# Reading an antibody interface with a BrnT family toxin

The antibody covers a patch of a BrnT family toxin from Alphaproteobacteria where strands bearing hydrophobic side chains lie among acidic loops and helices. Every structure and every gain or loss in binding described here comes from computation, with no measurement to confirm it.

Target: MAFGDRIFEDDDHLLIPSIREVDGEERFKVVGIVEEKLFTGVFVWRGDLPRFISVRRSNKGEERTYRTAG

Starting antibody: VH: DVQLQESGPSLVKPSQTLSLTCSVTGDSKSIPVWSWIRKFPGNRLEYMGYVFYSGSAHYNPSLKSRISITRDTSKNQYYLDLNSVTTEDTATYYCANWSLEYWGQGTLVTVSA VL: DIVLTQSPATLSVTPGNSVSLSCRASQSRRINLHWYQQKSHESPRLLIKYRRRRASGIPSRFRGRGRGTRFRLSINSVETEDFGMYFCQQTYGRRLTFGGGTKLEIK

Predicted complex (target, then binder):
């Protein structure tokens, strides 16, 4: 949980609504660098704070999105 | 490409409900979240809220007692209802996707007695 | 919540010169910052997403930068089609807010 919050400290972090949830809770992904590695946190909002479901190394698609200018 | 078109009345009386429709055409299947934004006279923009494809919605706290955003996925339409309007709700209303990359043309709604 | 203060309110420039538009956020935590152009009688157009990433089809003369609470949009060699309103916009949690805008006009 504390580690997931650090992803938001990357000035270049991305915030992406989940496309995969058809019937589930509203979910978001935050993608950013922590300690020189790219991480993805999957979370739901509780008020203004993220509640992380998982935090993992970013996959290749997320990494490409993070590095791409457009 | 994705195209959005707002439709609804251009004149609404105070205390009534403003109801608008956003019709979406083109390749929109990968877009899970749709938004409403308005622009007041004087060039001030206000984000109103969004709805997920699932029907889950979230609203600007300043509007939360008066606003409802819904959808009909079979028609690919997204709806804005704003209750108890006043002249301060006079604005151009836009629909857009989450990232605000695709915008409708906008529709001016005047609230006047 | 987060207030975005844009300055100047109006910026006059001769085509061919370069300009820089300012956007200051009241806080920097967990925000994403984006820039839009809006010409008269048109819908807003996304220029820069996530602080510095040009949106598809946006010319390279548009550049975004910033850190912490201070963000800038630069336009190198302003062209006549660049005149209009410019807005910064932030996302914080489920809340999105816009700055008050900068009008870019011909000098």
């Amino acid at each position: 949980m504390a580690f997931g919050d650090r992803i938001f400290e990357d000035d270049d972090h991305l915030l992406i609504p989940s496309i995969r949830e058809v019937d589930g809770e509203e979910r978001f992904k935050v993608v950013g660098i922590v300690e020189e590695k790219l991480f993805t946190g999957v979370f739901v909002w509780r008020g203004d704070l993220p509640r992380f479901i998982s935090v993992r190394r970013s996959n290749k698609g997320e990494e490409r999105t993070y590095r791409t200018a457009g | 490409d994705v195209q959005l078109q707002e439709s609804g009345p251009s004149l609404v009386k105070p205390s009534q409900t403003l109801s608008l429709t956003c019709s979406v055409t083109g390749d929109s299947k990968s877009i899970p979240v749709w938004s409403w934004i308005r622009k007041f006279p004087g060039n001030r923009l206000e984000y109103m809220g969004y709805v997920f494809y699932s029907g889950s919605a979230h609203y600007n706290p300043s509007l939360k007692s008066r606003i409802s955003i819904t959808r009909d996925t079979s028609k690919n339409q997204y709806y804005l209802d704003l209750n108890s309007v006043t002249t301060e709700d006079t604005a151009t209303y836009y629909c857009a996707n989450w990232s605000l990359e695709y915008w409708g043309q906008g529709t001016l709604v005047t609230v006047s007695a | 919540d987060i207030v975005l203060t844009q300055s100047p309110a109006t910026l006059s420039v001769t085509p061919g010169n370069s300009v820089s538009l300012s956007c200051r956020a009241s806080q920097s935590r967990r925000i994403n910052l984006h820039w839009y152009q809006q010409k008269s009688h048109e819908s807003p157009r996304l220029l820069i997403k996530y602080r510095r990433r040009r949106a598809s089809g946006i010319p390279s003369r548009f550049r975004g930068r910033g850190r912490g609470t201070r963000f800038r949009l630069s336009i190198n060699s302003v062209e006549t089609e660049d005149f209009g309103m410019y807005f910064c916009q932030q996302t914080y949690g489920r809340r999105l807010t816009f700055g008050g805008g900068t009008k870019l006009e011909i000098k």

Numbering runs sequentially along each chain. Antibody residues are marked heavy or light, and unmarked residues belong to the target. Each variant is compared with the template, the best design so far.

## 1. Light position 32

In CDR-L1, light N32 hydrogen-bonds to the side chain and backbone of H13. What does N to T at position 32 do?

The variant scores above the starting design and becomes the template. Threonine simply rests against H13, while light R30 gains a bond to the D48 backbone. A compact side chain may fit better, though the contacts give no clear reason.

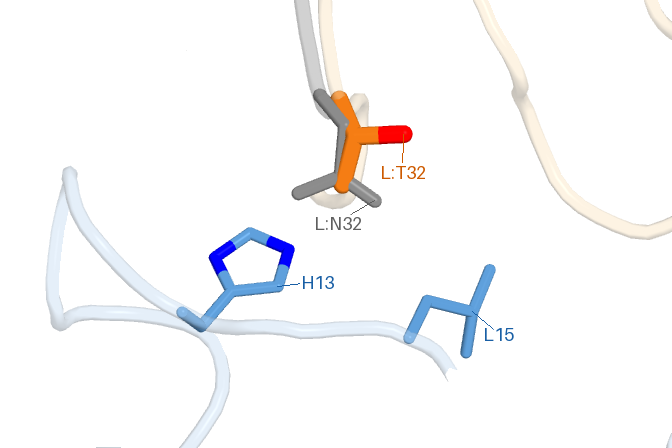
Light N to T at position 32 near H13 and L15, with the old side chain gray, the new one orange and target residues blue. The close-ups each come from a single predicted structure, whose polar contacts are dashed; the discussion ignores those that don't recur across predictions.

## 2. Heavy 52 and light 51

Heavy F52 in CDR-H2 lies against P17, I19, E26 and F28, and light R51 in CDR-L2 engages D11 and D12. What follows from heavy F to L at position 52 with light R to Y at position 51?

The variant scores far below the template, with no reliable placement on the target. Losing either the ring or the salt bridge to D12 could be responsible.

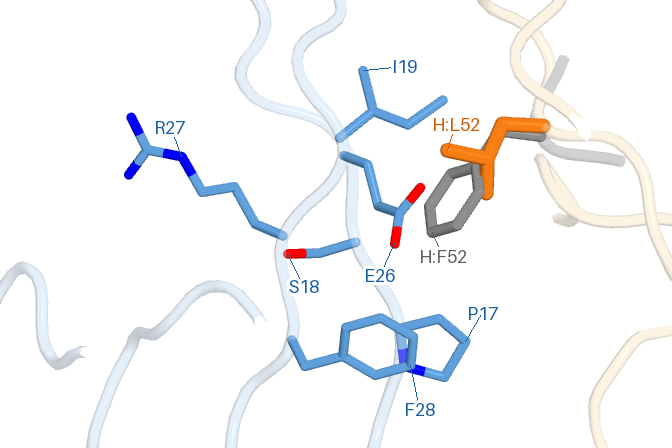
Heavy F to L at position 52, overlaid on the earlier pose near P17, I19, E26 and F28.

## 3. Heavy 52 and light 50

Light Y50 in CDR-L2 touches L14 and bonds to the L15 backbone. How does light Y to R at position 50 fare alongside heavy F to Y at position 52, the ring beside P17 and F28?

The modelled interaction gets stronger, and both mutations enter the template. The tyrosine keeps the ring's packing and adds a bond to the R27 backbone. The arginine bonds to the backbones of D12, T65, Y66 and T68, as suits a hydrogen-bond donor among carbonyl oxygens. Either mutation may supply the gain.

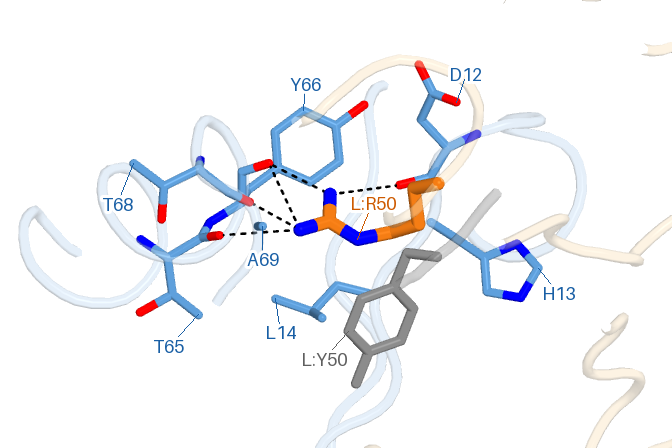
Light Y to R at position 50 among D12, L14, T65, Y66 and T68.

## 4. Light 31 and 93

Light I31 in CDR-L1 only grazes D11 and H13, as light G93 in CDR-L3 does L15 and W45. What happens with I to R at position 31 and G to I at position 93?

The pair is predicted to be very harmful, and no dependable pose emerges. Either mutation might distort its loop, but there are no contacts to tell.

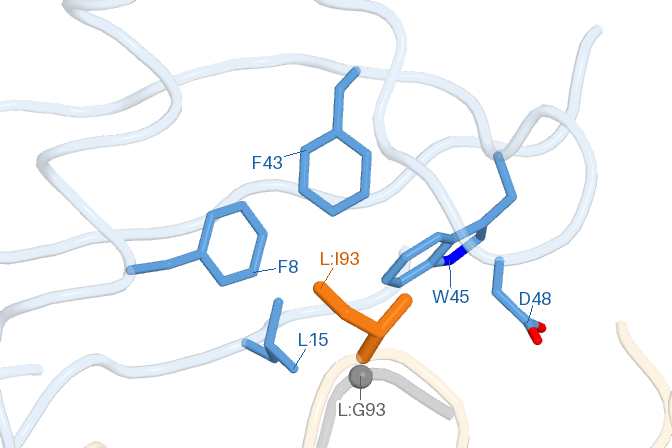
Light G to I at position 93, overlaid on the earlier pose near F8, L15 and W45.

## 5. Heavy 50 and light 30

Heavy Y50 in CDR-H2 leans on F28. Light R30 in CDR-L1 bonds to the D5 backbone, touches F8 and pairs with E9. What comes of heavy Y to K at position 50 with light R to K at position 30?

The variant falls far below the template and cannot be placed with confidence. Lysine may be a poor substitute for the ring beside F28, although this pair alone cannot assign blame.

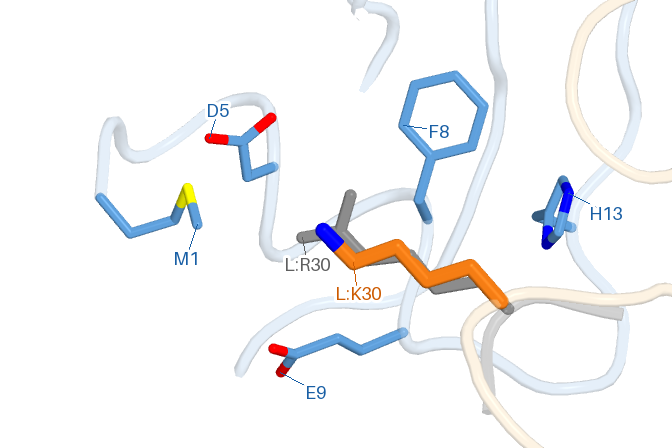
Light R to K at position 30 near D5, F8 and E9.

## 6. Light position 30

What does R to K at position 30 do alone, replacing light R30 and its contacts with D5, F8 and E9?

It is predicted to be harmless, and the template stays. Lysine still touches F8 and E9, though without the salt bridge. The previous loss therefore probably stems from heavy K50.

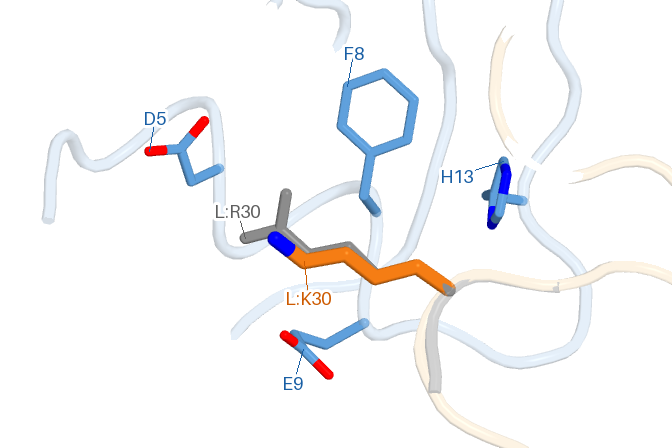
Light R to K at position 30 beside D5, F8, E9 and H13.

## 7. Heavy 52 and light 32

Heavy Y52 bonds to the R27 backbone, and light T32 sits against H13. How do heavy Y to F at position 52 and light T to K at position 32 compare?

The modelled interaction gets much weaker. Phenylalanine keeps the packing but loses the bond, while lysine reaches D11, D12 and H13. Earlier templates accommodate heavy F52, so crowding by the long lysine is plausible but unproven.

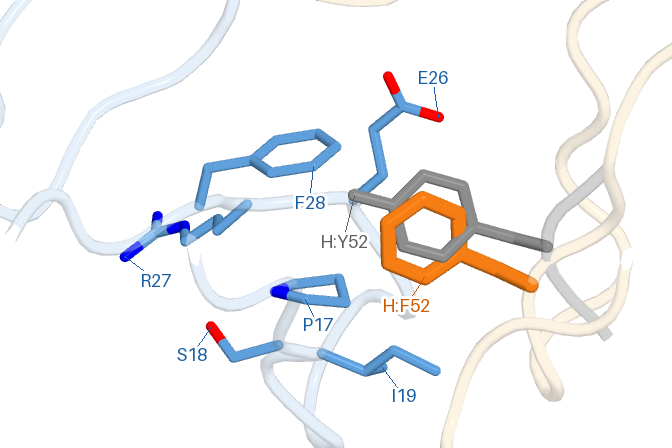
Heavy Y to F at position 52 near P17, I19, R27 and F28.

## 8. Heavy position 54

In CDR-H2, heavy S54 hydrogen-bonds to E26. What is the effect of S to R at position 54?

The variant scores level with the template and is not kept. Arginine settles against G24 without forming a salt bridge, and heavy Y50 picks up a bond to E26, perhaps compensating.

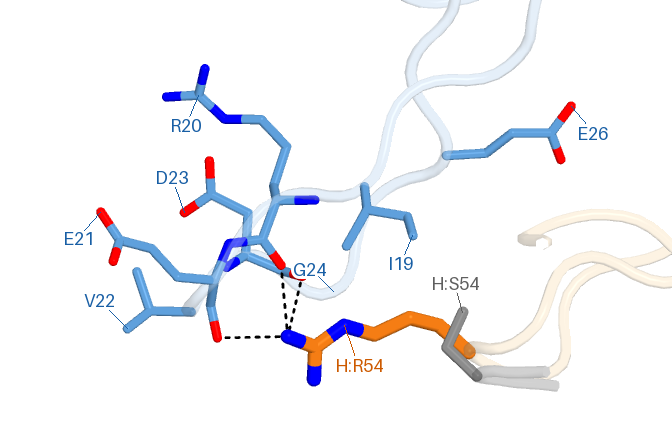
Heavy S to R at position 54 near G24 and E26.

## 9. Light position 28

Light S28 in CDR-L1 just brushes D11. Does S to G at position 28 matter?

The modelled interaction is essentially unchanged, so the template remains. Glycine is equally remote from D11, suggesting that this position contributes little.

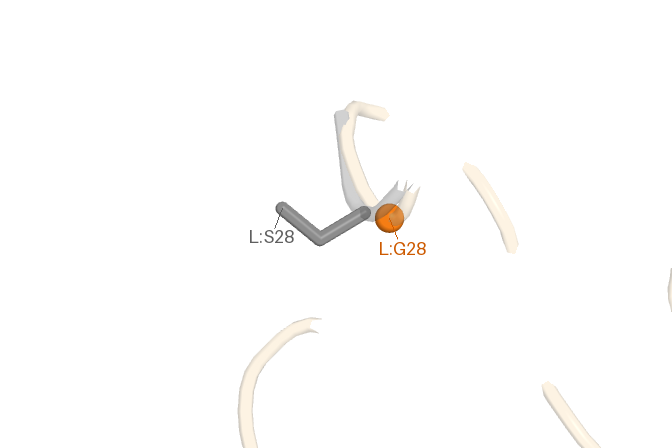
Light S to G at position 28, with no target residue close enough to draw.

## 10. Heavy 56 and light 51

Heavy S56 in CDR-H2 bonds to E26, and light R51 forms salt bridges with D11 and D12. What about heavy S to Y at position 56 with light R to H at position 51?

The variant scores far below the template. Tyrosine keeps a bond to E26 and reaches I19, but histidine bonds only to the D11 backbone. Being mostly neutral, it gives up both salt bridges, a likely cost, though the bulky tyrosine may share the blame.

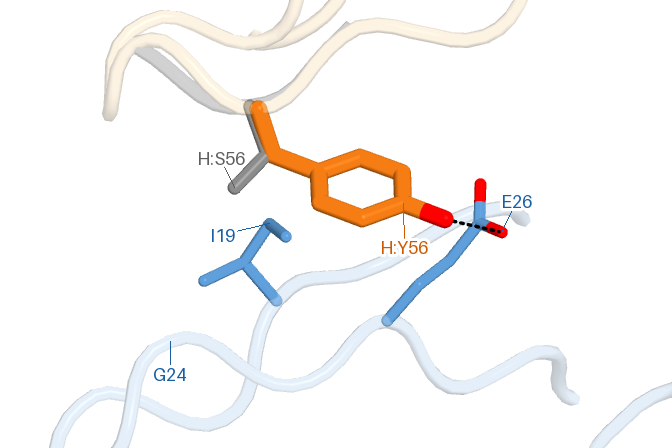
Heavy S to Y at position 56 near I19 and E26, with the old binder overlaid on the new pose.

## 11. Heavy 53 and light 30

Heavy Y53 in CDR-H2 rests on I19, while light R30 meets D5, F8 and E9. Where do heavy Y to F at position 53 and light R to P at position 30 lead?

Together they are predicted to be harmful. Phenylalanine touches I19 and E21, but proline retains only F8. Unlike the tolerated lysine, proline lacks charge and constrains the backbone, which may account for the decline.

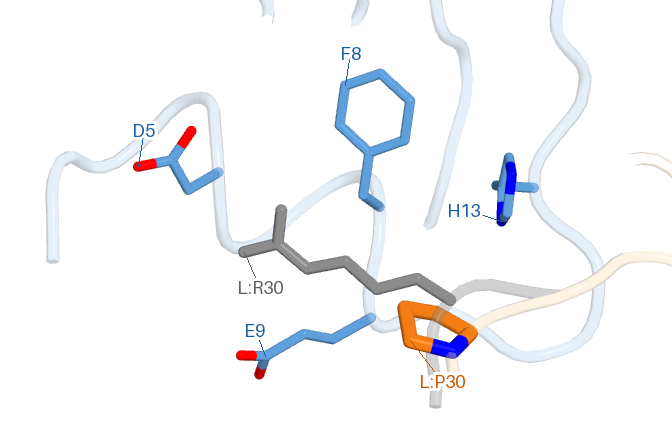
Light R to P at position 30 near D5, F8 and E9.

## 12. Light 54 and 93

Light R54 in CDR-L2 scarcely reaches A69, and light G93 skims L15 and W45. What results from R to Q at position 54 and G to Y at position 93?

This variant scores above the template and replaces it. Glutamine remains peripheral, whereas tyrosine nestles against F8, W45, L49 and P50. Covering this hydrophobic patch is the likelier source of the gain, though neither mutation is tested alone. A flat ring may fit where the branched isoleucine of variant 4 might not.

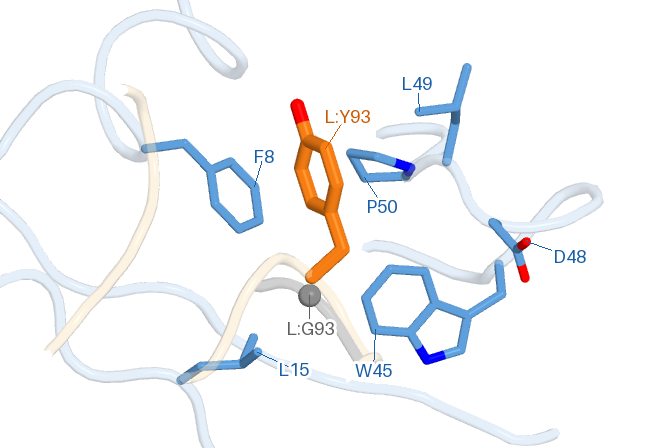
Light G to Y at position 93 among F8, W45, L49 and P50.

## 13. Heavy 53 and light 55

Heavy Y53 now touches I19 and bonds to the R20 backbone, while light A55 in CDR-L2 hardly meets A69. How do heavy Y to I at position 53 and light A to P at position 55 fare?

The pair is predicted to be harmless but is not adopted. Isoleucine keeps the I19 contact and proline leans on A69, so hydrophobic contact may suffice at these sites.

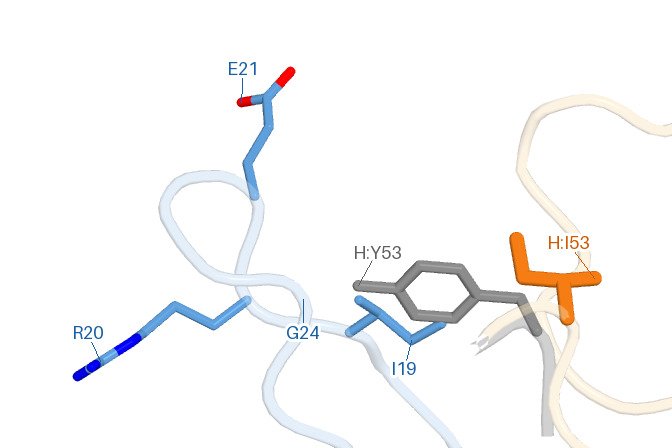
Heavy Y to I at position 53 near I19 and R20.

## 14. Light 30 and 51

Light R30 pairs with E9, and light R51 with D11 and D12. What follows R to N at position 30 with R to Y at position 51?

The variant scores far below the template and has no trustworthy pose. Both mutations remove positive charge facing acidic residues. Every variant replacing light R51 fares badly, implicating that arginine, although another mutation always accompanies the change.

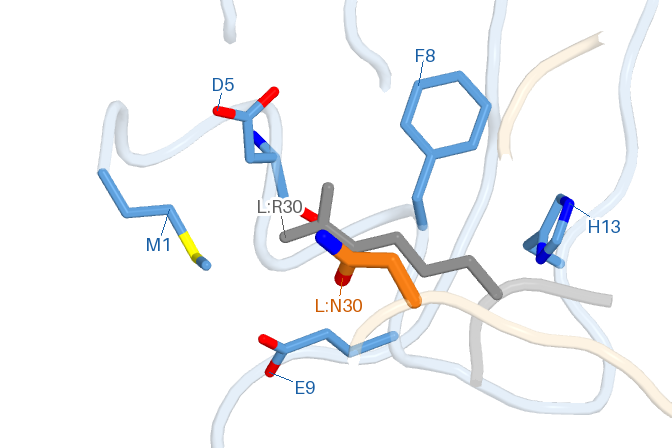
Light R to N at position 30 near D5, F8 and E9.

## 15. Heavy 52 and 98

Heavy Y52 bonds to the S18 and R27 backbones. Heavy W98 in CDR-H3 covers L15, P17 and F28 and bonds to the L15 backbone. What do Y to H at position 52 and W to E at position 98 do?

The modelled interaction becomes far weaker. Histidine keeps the S18 bond but loses R27, and glutamate touches only P17. Replacing a broad ring with a charge on hydrophobic strands probably explains much of the loss.

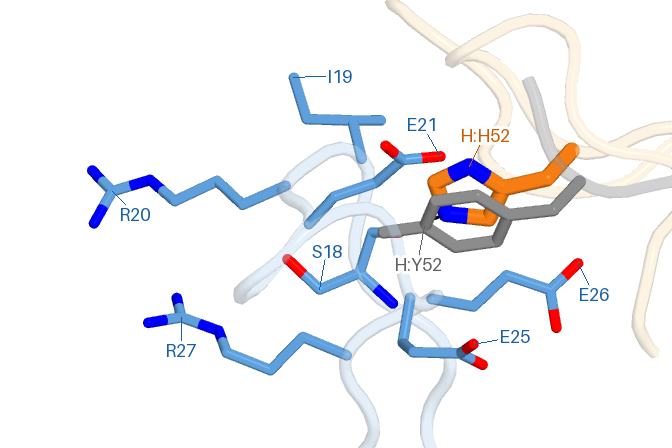
Heavy Y to H at position 52 near S18, E26 and R27.

## 16. Heavy 52 and light 50

Heavy Y52 bonds to the backbone at S18 and R27, and light R50 at D12, T65, Y66 and T68. What happens on reverting them, with heavy Y to F at position 52 and light R to Y at position 50?

The variant scores below the template. Phenylalanine lies against E26 and F28, and tyrosine against H13 and L14, but those backbone bonds vanish. This supports their value without separating the two positions.

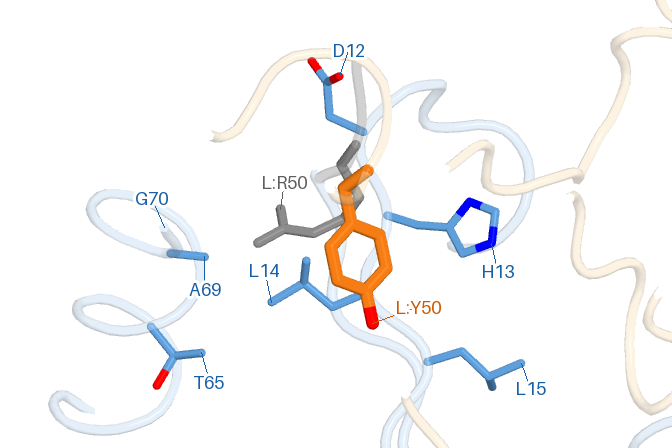
Light R to Y at position 50 near D12, H13, L14 and T65.

## 17. Heavy position 54

Heavy S54 now touches G24 and bonds to its backbone. What does S to T at position 54 change?

The mutation is predicted to be harmless, leaving the template in place. Threonine preserves both contacts. Since arginine is also tolerated, this site seems permissive.

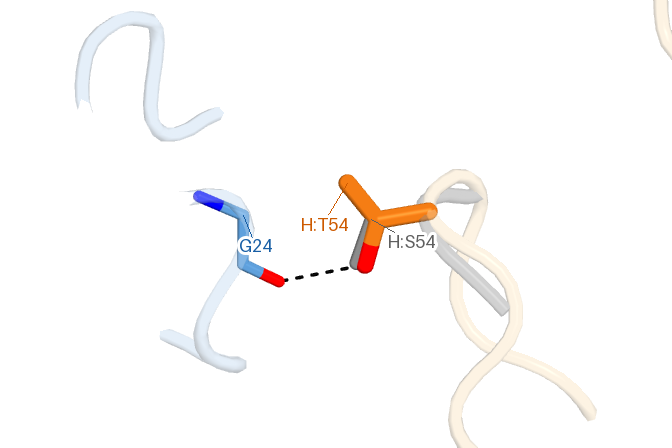
Heavy S to T at position 54 beside G24.

## 18. Light 53 and 93

Light R53 in CDR-L2 pairs with D12, bonds to the Y66 and R67 backbones and touches T68 and A69. Light Y93 covers F8, W45, L49 and P50. How do R to K at position 53 and Y to F at position 93 compare?

The variant scores on a par with the template and is set aside. Lysine lies along R67, T68 and A69 without the polar bonds, which appear dispensable. Phenylalanine keeps all the ring's contacts, suggesting the hydroxyl matters little.

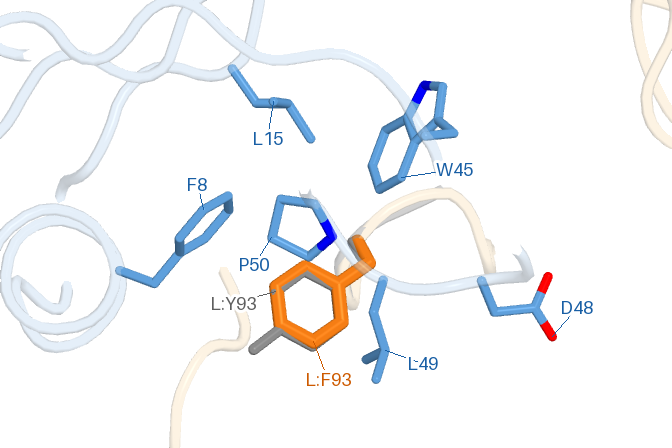
Light Y to F at position 93 among F8, W45, L49 and P50.

## What the predictions favor

The best design is variant 12, which scores far above the start and has a confidently predicted interface. It carries heavy Y52 and light T32, R50, Q54 and Y93.

Final antibody: VH: DVQLQESGPSLVKPSQTLSLTCSVTGDSKSIPVWSWIRKFPGNRLEYMGYVYYSGSAHYNPSLKSRISITRDTSKNQYYLDLNSVTTEDTATYYCANWSLEYWGQGTLVTVSA VL: DIVLTQSPATLSVTPGNSVSLSCRASQSRRITLHWYQQKSHESPRLLIKRRRRQASGIPSRFRGRGRGTRFRLSINSVETEDFGMYFCQQTYYRRLTFGGGTKLEIK

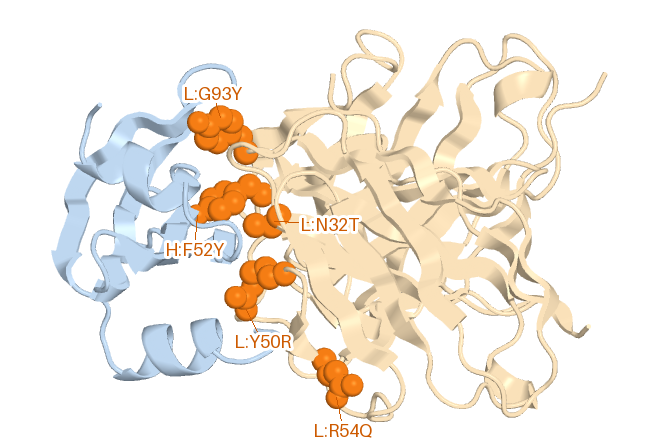
The final complex, with the target pale blue, the binder pale orange and side chains that differ from the start as orange spheres.

The predictions favor positive charge facing the acidic loop, especially light R51 at D11 and D12, with light R50 bonding to nearby backbone. Light 30 accepts arginine or lysine beside E9, and light 32 does best with compact threonine against H13.

They also favor aromatic rings: tyrosine or phenylalanine at light 93 over F8 and W45, heavy W98 over L15, P17 and F28, and heavy Y50 and Y52 around E26. Heavy 53 and 54 and light 28 allow more freedom.

Although the evidence comes largely from paired mutations, the predictions argue against removing positive charge at light 30 or 51, putting lysine at light 32, or replacing the rings at heavy 50 and 98 with charged side chains.